Side-chain swaps in a minibinder for an aspartate carbamoyltransferase regulatory chain

The target, the regulatory chain from a Candidatus Woesearchaeota archaeon: MAENKGLMVQKIENGIVIDHIPKMASSRIVRMLHLHDRFEFYNGINCRSNKLGRKDFIKIVKGDLSNEELNKIAMVAPGATVMRIKGFEIVEKIPITISDEIKNLVKCPNTGCITNQEPYKKTHFIKLSDKPLKIKCRFCERTFKEGEFEFL

The starting 72-residue binder: DDDDDDNVVIVPLYLADWIESELKKPGRSAVVYPAPDGEVLIIRTRKGGISLLDLLRIVERFFAEYERRQAQ

The two are predicted to dock like this:
Amino acid sequence: MAENKGLMVQKIENGIVIDHIPKMASSRIVRMLHLHDRFEFYNGINCRSNKLGRKDFIKIVKGDLSNEELNKIAMVAPGATVMRIKGFEIVEKIPITISDEIKNLVKCPNTGCITNQEPYKKTHFIKLSDKPLKIKCRFCERTFKEGEFEFL
Amino acid sequence: DDDDDDNVVIVPLYLADWIESELKKPGRSAVVYPAPDGEVLIIRTRKGGISLLDLLRIVERFFAEYERRQAQ
């Protein structure tokens, strides 16, 4: 029967597959969602992709993710796809989107921003556009584009 | 075969020598084997060996170094 549809890593029976992760971004997902403490998973890093040359993937065994967690993936791994697996089959391709409000995920690049002067102070951005990705800090009101900010 | 449900990291085979050298250090062992496709190395963590987070850290370091050498 069909055994593997992509890489030689065995298919999971039930769980979540996160695929098409930009190369080297999967470790951020693992740390951000604390997957190493919660789930058994397979993590492919910088592996050959038919479309992108090199990509990461994560297969979470017998687990699920909340909508809030899924939307964080959309932010830190643009272009990633998420699929729910039951009985070795894809039962849902889960749409993920960058939320209009981005809380406590991005460090403000403006060093003069109040959020950078109070350790552990919470951050809050609003999304201005998706393509190109542009966000505005709710505290200093400056706008930043993809590549101009870091994640917390 | 006690904890086959430990985590698995898969990387391109070209990192194998660096990975295997690191995993020989005390307390940093893992089960390592090439996949049948000849393109990737499979690394399975075990209790008493390298932690997943440490493994991810060395993998990231090795990728950065590999790409640096390819750019020269």
């Amino acid at each position: 029967m069909a055994e593997n549809k992509g890489l030689m890593v065995q298919k999971i029976e039930n769980g979540i597959v996160i695929d098409h992760i930009p190369k080297m971004a999967s470790s951020r997902i693992v740390r951000m969602l604390h997957l190493h403490d919660r789930f058994e998973f397979y993590n492919g890093i910088n592996c050959r992709s038919n479309k992108l040359g090199r990509k990461d993937f994560i297969k979470i065994v017998k687990g699920d993710l909340s909508n809030e967690e899924l939307n964080k993936i959309a932010m830190v791994a643009p272009g990633a796809t998420v699929m729910r697996i039951k009985g070795f089959e894809i039962v849902e391709k889960i749409p993920i989107t960058i939320s209009d409000e981005i809380k406590n995920l991005v460090k403000c690049p403006n060093t003069g921003c109040i959020t950078n002067q109070e350790p552990y102070k919470k951050t809050h951005f609003i999304k201005l556009s998706d393509k190109p990705l542009k966000i505005k800090c709710r505290f200093c009101e400056r706008t930043f584009k993809e590549g101009e900010f870091e994640f917390l | 075969d006690d904890d086959d449900d430990d985590n698995v990291v898969i990387v391109p085979l070209y990192l194998a020598d660096w990975i295997e050298s690191e995993l020989k250090k005390p307390g940093r062992s893992a089960v390592v084997y090439p996949a049948p496709d000849g393109e990737v190395l499979i690394i399975r963590t075990r209790k008493g060996g390298i932690s997943l987070l440490d493994l991810l850290r060395i993998v990231e370091r090795f990728f950065a170094e590999y790409e640096r050498r390819q750019a020269q």

The target site includes strand residues F41 to R48, R54 and F57, helical residues S27, V30, R31 and H36, and loop residues K23, M24, F39 and E40. The binder faces it mainly with its first strand and second helix. All structures and binding outcomes here are computed, not measured. Each variant is built on, and compared with, the current lead, which is initially the starting design.

(1) When V to Y at position 9 and E to Y at position 39 are applied, contact with the target is predicted to weaken. In the lead, strand residue V9 rests against target I45, and loop residue E39 forms a salt bridge with target R48. The variant has no reliable modeled pose. Crowding at position 9 or loss of charge at 39 could be responsible. Neither swap is kept.

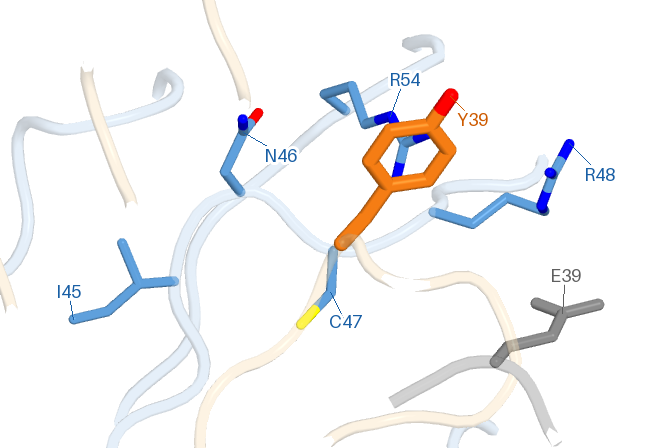
E to Y at position 39, laid onto the earlier design's pose near target N46, C47 and R48, with the old side chain gray, the new one orange and target residues blue. Throughout, dashed lines are the polar contacts of just the one model drawn; some don't hold up in repeat predictions, and the text doesn't count them.

(2) Predicted binding after P to Y at position 12 is reduced. P12, in the binder's first strand, lies against target N46. Tyrosine retains that contact and also reaches target C47, so more contact alone is not enough. Proline's restraint on the backbone may matter more, and P12 stays.

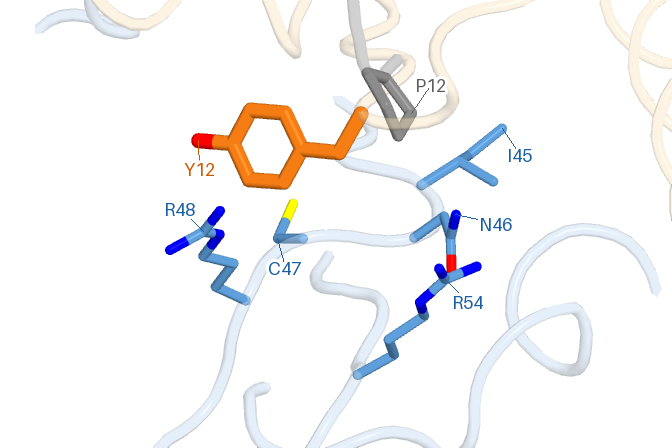
P to Y at position 12, with target I45, N46, C47 and R48.

(3) With E to K at position 67, modeled affinity sinks below the current lead. E67, on the second helix, forms a salt bridge with target K23. Lysine puts a positive charge beside that same residue, presumably turning attraction into repulsion. E67 is retained.

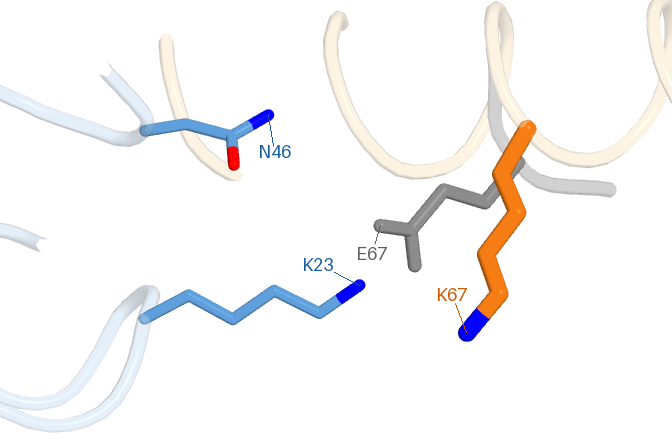
E to K at position 67, with target K23 and N46.

(4) The variant with Y to F at position 14 and E to S at position 60 is predicted to bind more loosely than the current lead. Y14, in the first helix, hydrogen-bonds to target N46, whereas phenylalanine lacks the hydroxyl and only grazes target N46 and R54. E60, in the second helix, lies against target M24, hydrogen-bonds to S27 and pairs with R31. The short serine only brushes M24. Either loss could explain the result, and both swaps are dropped.

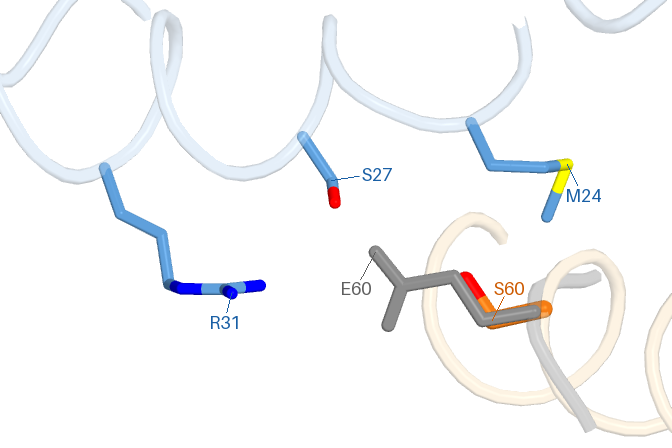
E to S at position 60, with target M24, S27 and R31.

(5) Our model suggests that F to I at position 63 enhances recognition of the target. On the second helix, F63 contacts target M24, I45 and N46, while isoleucine keeps only M24 and N46. A smaller hydrophobic group may let the helix settle more comfortably, although the contacts do not show this. The variant becomes the current lead.

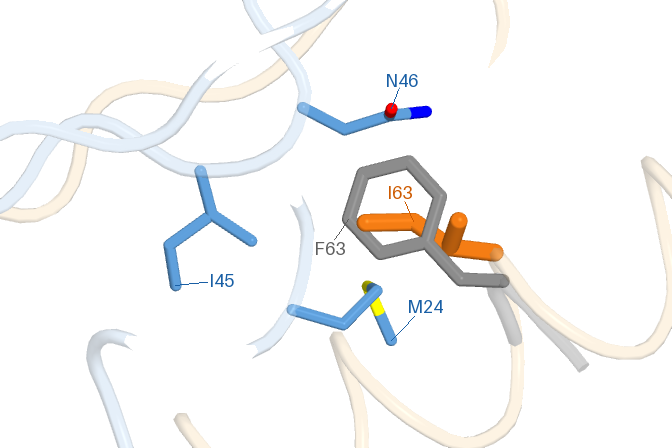
F to I at position 63, with target M24, I45 and N46.

(6) When L to I at position 56 is applied, contact with the target is expected to strengthen. This second-helix side chain shifts from target S27 and V30 to target I45, and binder E60 loses its salt bridge with target R31. Hydrophobic packing against I45 may suit the branched isoleucine well enough to outweigh that loss. The swap is carried forward.

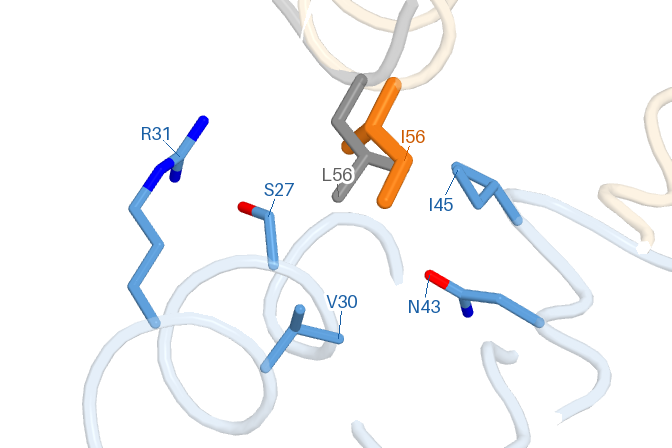
L to I at position 56, with target S27, V30, R31 and I45.

(7) Predicted binding after D to G at position 6 and V to T at position 40 is improved. Binder loop residue D6 presses against target E40, acid against acid. Glycine removes that charge and lightly touches target E40, F41 and Y42. In the binder's third strand, V40 has no stable target contact, and threonine just reaches target Q10. Relief of repulsion is a plausible cause, but the swaps are not tested separately. Both join the lead.

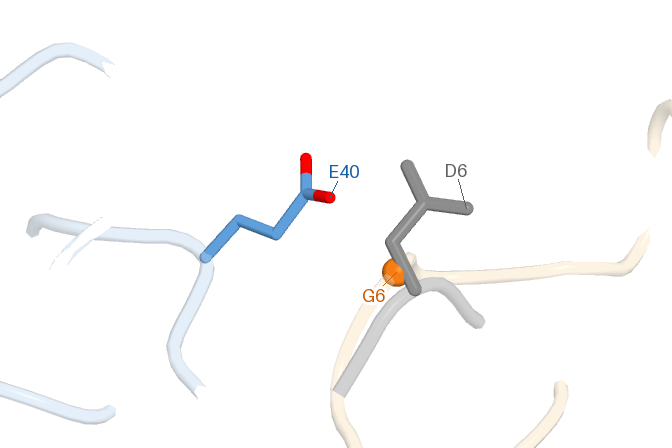
D to G at position 6, with target E40.

(8) With I to N at position 10, R to Y at position 44 and L to T at position 53, modeled affinity falls far below the current lead. Binder I10 pairs its backbone with target N43 and I45 and sets its side chain against F57. Binder L53, on the second helix, contacts target H36, while third-strand R44 only skims target V9. No dependable pose emerges for the variant. Making two hydrophobic contact residues polar may undermine the interface, though no single swap can be blamed. All are discarded.

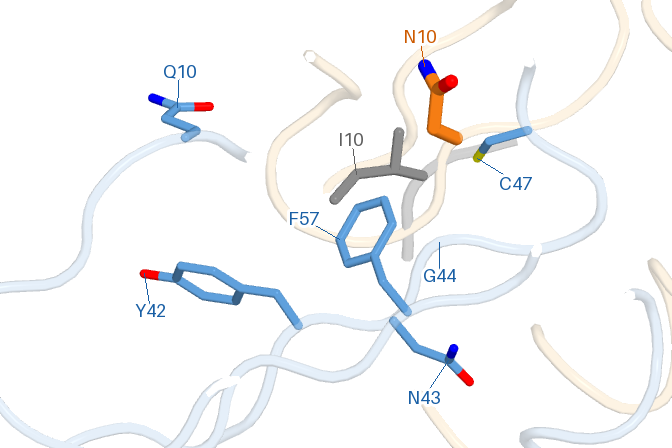
I to N at position 10, with target Y42, N43, G44 and F57.

(9) The variant with E to I at position 60 and I to M at position 63 is predicted to bind less tightly than the current lead. Isoleucine at 60 still meets target M24 but cannot reproduce glutamate's hydrogen bond to S27. Methionine at 63 keeps target M24 and N46 and adds I45. As in variant 4, losing the S27 bond may be costly, but again a second swap clouds the reading. The lead is unchanged.

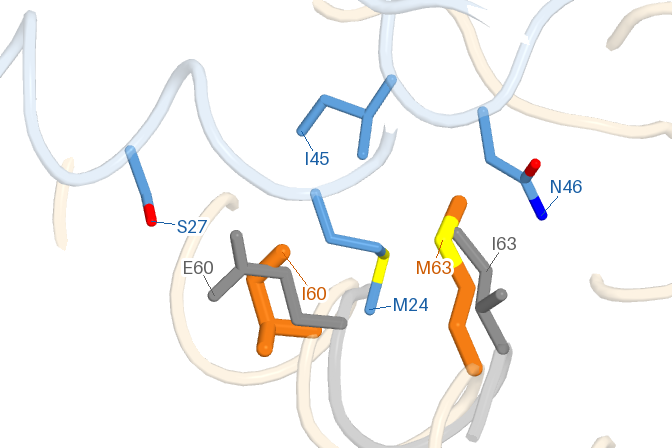
I to M at position 63 and E to I at position 60, with target M24, S27, I45 and N46.

(10) Our model suggests that G to A at position 6, Y to N at position 33 and E to N at position 39 together hinder recognition of the target. Alanine at 6 grazes target E40 but no longer F41 or Y42, and second-strand position 33 loses its faint contact with target V9. Asparagine at 39 lies against target R48 but cannot form glutamate's salt bridge. That lost pairing is the most evident candidate cause. None of the swaps is kept.

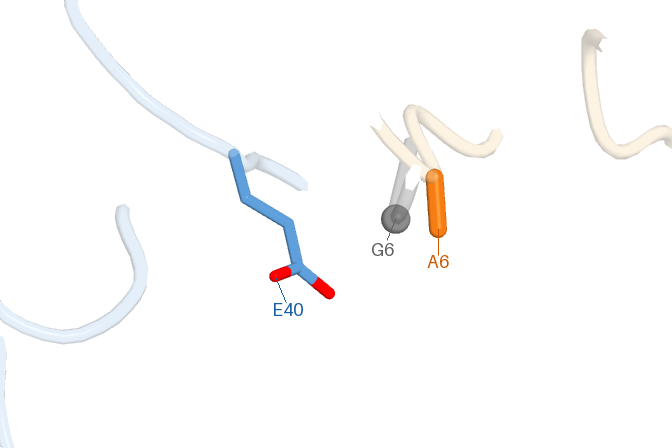
G to A at position 6, with target E40.

(11) When L to S at position 53 is applied, contact with the target is predicted to weaken. Leucine leans on the ring of target H36, whereas the small, polar serine makes no lasting contact. Binder E39 gains some packing against target R48, apparently too little to compensate. This single swap points to a need for nonpolar bulk beside H36, and L53 stays.

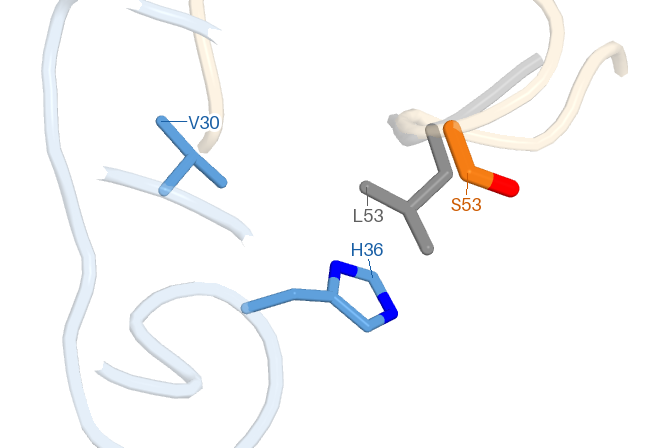
L to S at position 53, with target V30 and H36.

(12) Predicted binding after P to M at position 36 and E to D at position 39 is about unchanged. Binder loop residue P36 contacts target G6, and methionine gives this up. The shorter aspartate at 39 keeps the salt bridge to target R48 and also rests against it, while binder I10 gains contact with target V9. Set beside variants 1 and 10, this suggests that charge matters more than length at 39. The lead stands.

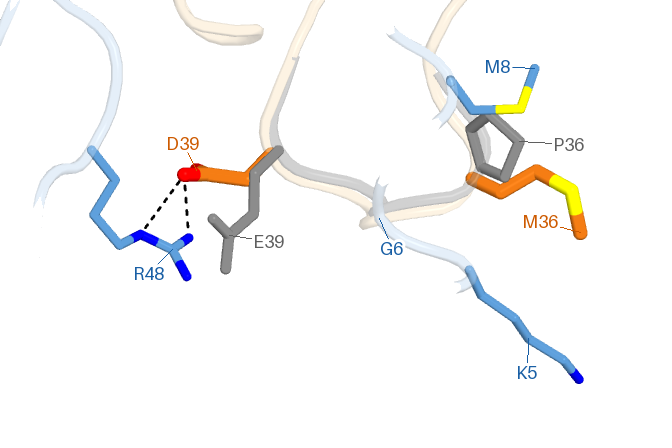
P to M at position 36 and E to D at position 39, with target K5, G6, M8 and R48.

(13) With G to H at position 6, V to M at position 8 and P to L at position 36, modeled affinity stays roughly level with the current lead. Histidine at 6 only skims target E40 and Y42. Methionine at 8 preserves valine's backbone hydrogen bonds to target F41 and N43 and its contact with Y42. Leucine at 36 meets target L7 instead of G6. Elsewhere, binder I10 gains target V9, and binder D5 comes near the like-charged target E40. These changes may be minor or may cancel. None is adopted.

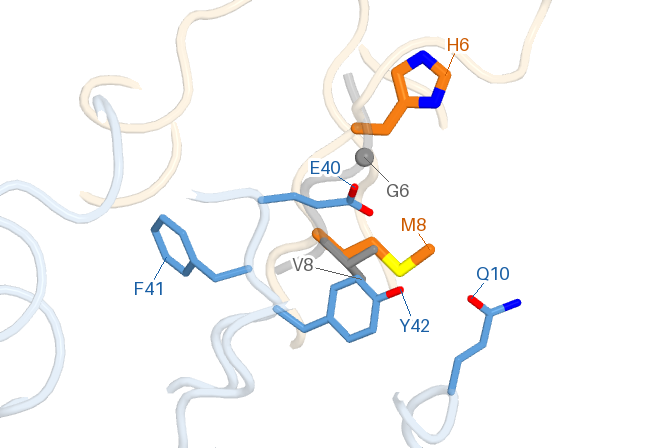
V to M at position 8 and G to H at position 6, with target E40, F41 and Y42.

(14) The variant with Y to T at position 14 is predicted to bind more loosely than the current lead. Threonine has a hydroxyl but is presumably too short to make tyrosine's hydrogen bond to target N46, and it forms no steady target contact. Binder I56 picks up target S27 without offsetting the loss. Together with variant 4, this suggests that both reach and a hydrogen-bonding tip count. Y14 stays.

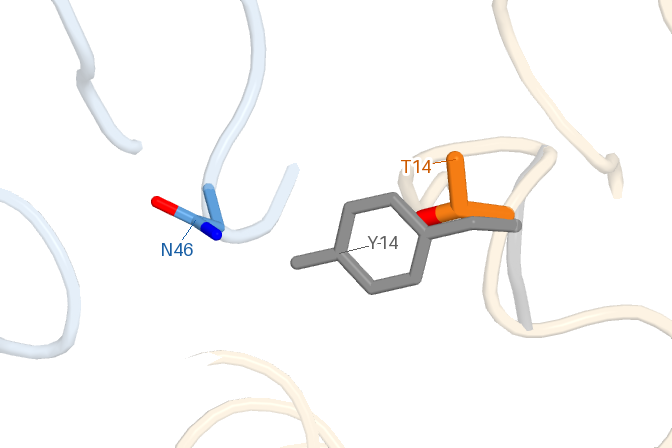
Y to T at position 14, with target N46.

(15) Our model suggests that D to T at position 5, N to I at position 7 and A to G at position 35 together enhance recognition of the target. In the first strand, N7 hydrogen-bonds to the backbone of target F41, whereas isoleucine nestles against target H36 and F41. Binder G6 now makes a backbone hydrogen bond with F41, and binder I10 gains target Y42. Loop position 5, previously without stable contact, loses its charge and brushes target E40. Loop position 35 has no steady contact either way. Better packing and longer strand pairing may explain the gain, but the credit cannot be divided. All three swaps enter the lead.

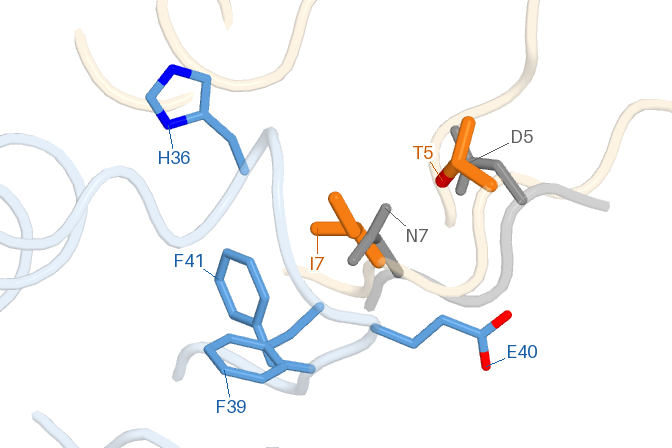
N to I at position 7 and D to T at position 5, with target H36, F39, E40 and F41.

(16) When V to H at position 8 and I to L at position 63 are applied, predicted contact with the target remains about as strong. Histidine keeps the backbone bonds to target F41 and N43 and the contact with Y42, as methionine does in variant 13. Position 8 probably tolerates this variety because its hydrogen bonds come from the main chain. Leucine at 63 meets target M24 and N46, just as isoleucine does. The lead is retained.

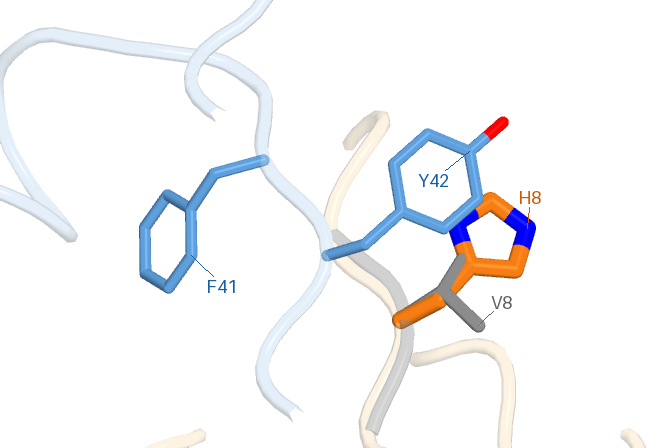
V to H at position 8, with target F41 and Y42.

The best design overall is variant 15, which also carries the swaps of variants 5, 6 and 7. It has a confidently modeled interface and is predicted to bind far better than the starting design.

Its sequence: DDDDTGIVVIVPLYLADWIESELKKPGRSAVVYPGPDGETLIIRTRKGGISLLDLIRIVERFIAEYERRQAQ

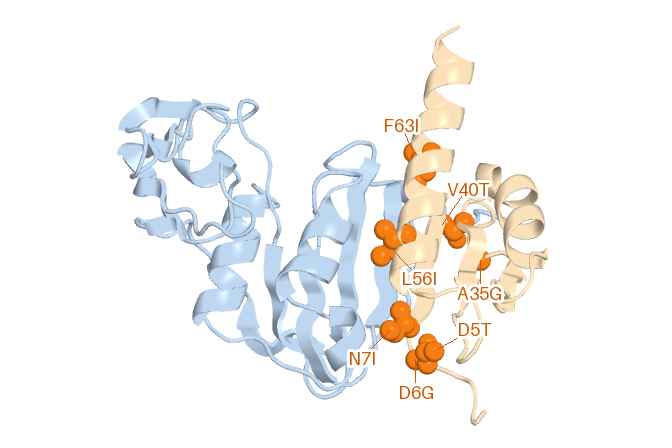
The whole final complex, with the target pale blue, the binder pale orange and side chains that differ from the start as orange spheres.

The predictions favor a binder that pairs backbone to backbone with target F41, N43 and I45 through positions 6, 8 and 10. Hydrophobic side chains surround this pairing: binder I7, L52 and L53 at the target's H36 and F41 patch, binder V9, I56 and V59 against target I45, and binder I10 against target Y42 and F57. Single swaps favor isoleucine over leucine at 56, isoleucine over phenylalanine at 63, and proline over tyrosine at 12. Position 8 appears permissive.

At the polar edges, the predictions favor glutamate at 67 for target K23 and tyrosine at 14 for target N46. Variants with several swaps also point, less firmly, to an acid at 39 for target R48, glutamate at 60 for target S27, and uncharged residues at 5 and 6 near target E40. They argue against like charges across the interface, shortened side chains at 14 and 53 and, tentatively, a large ring at 9 or a polar residue at 10.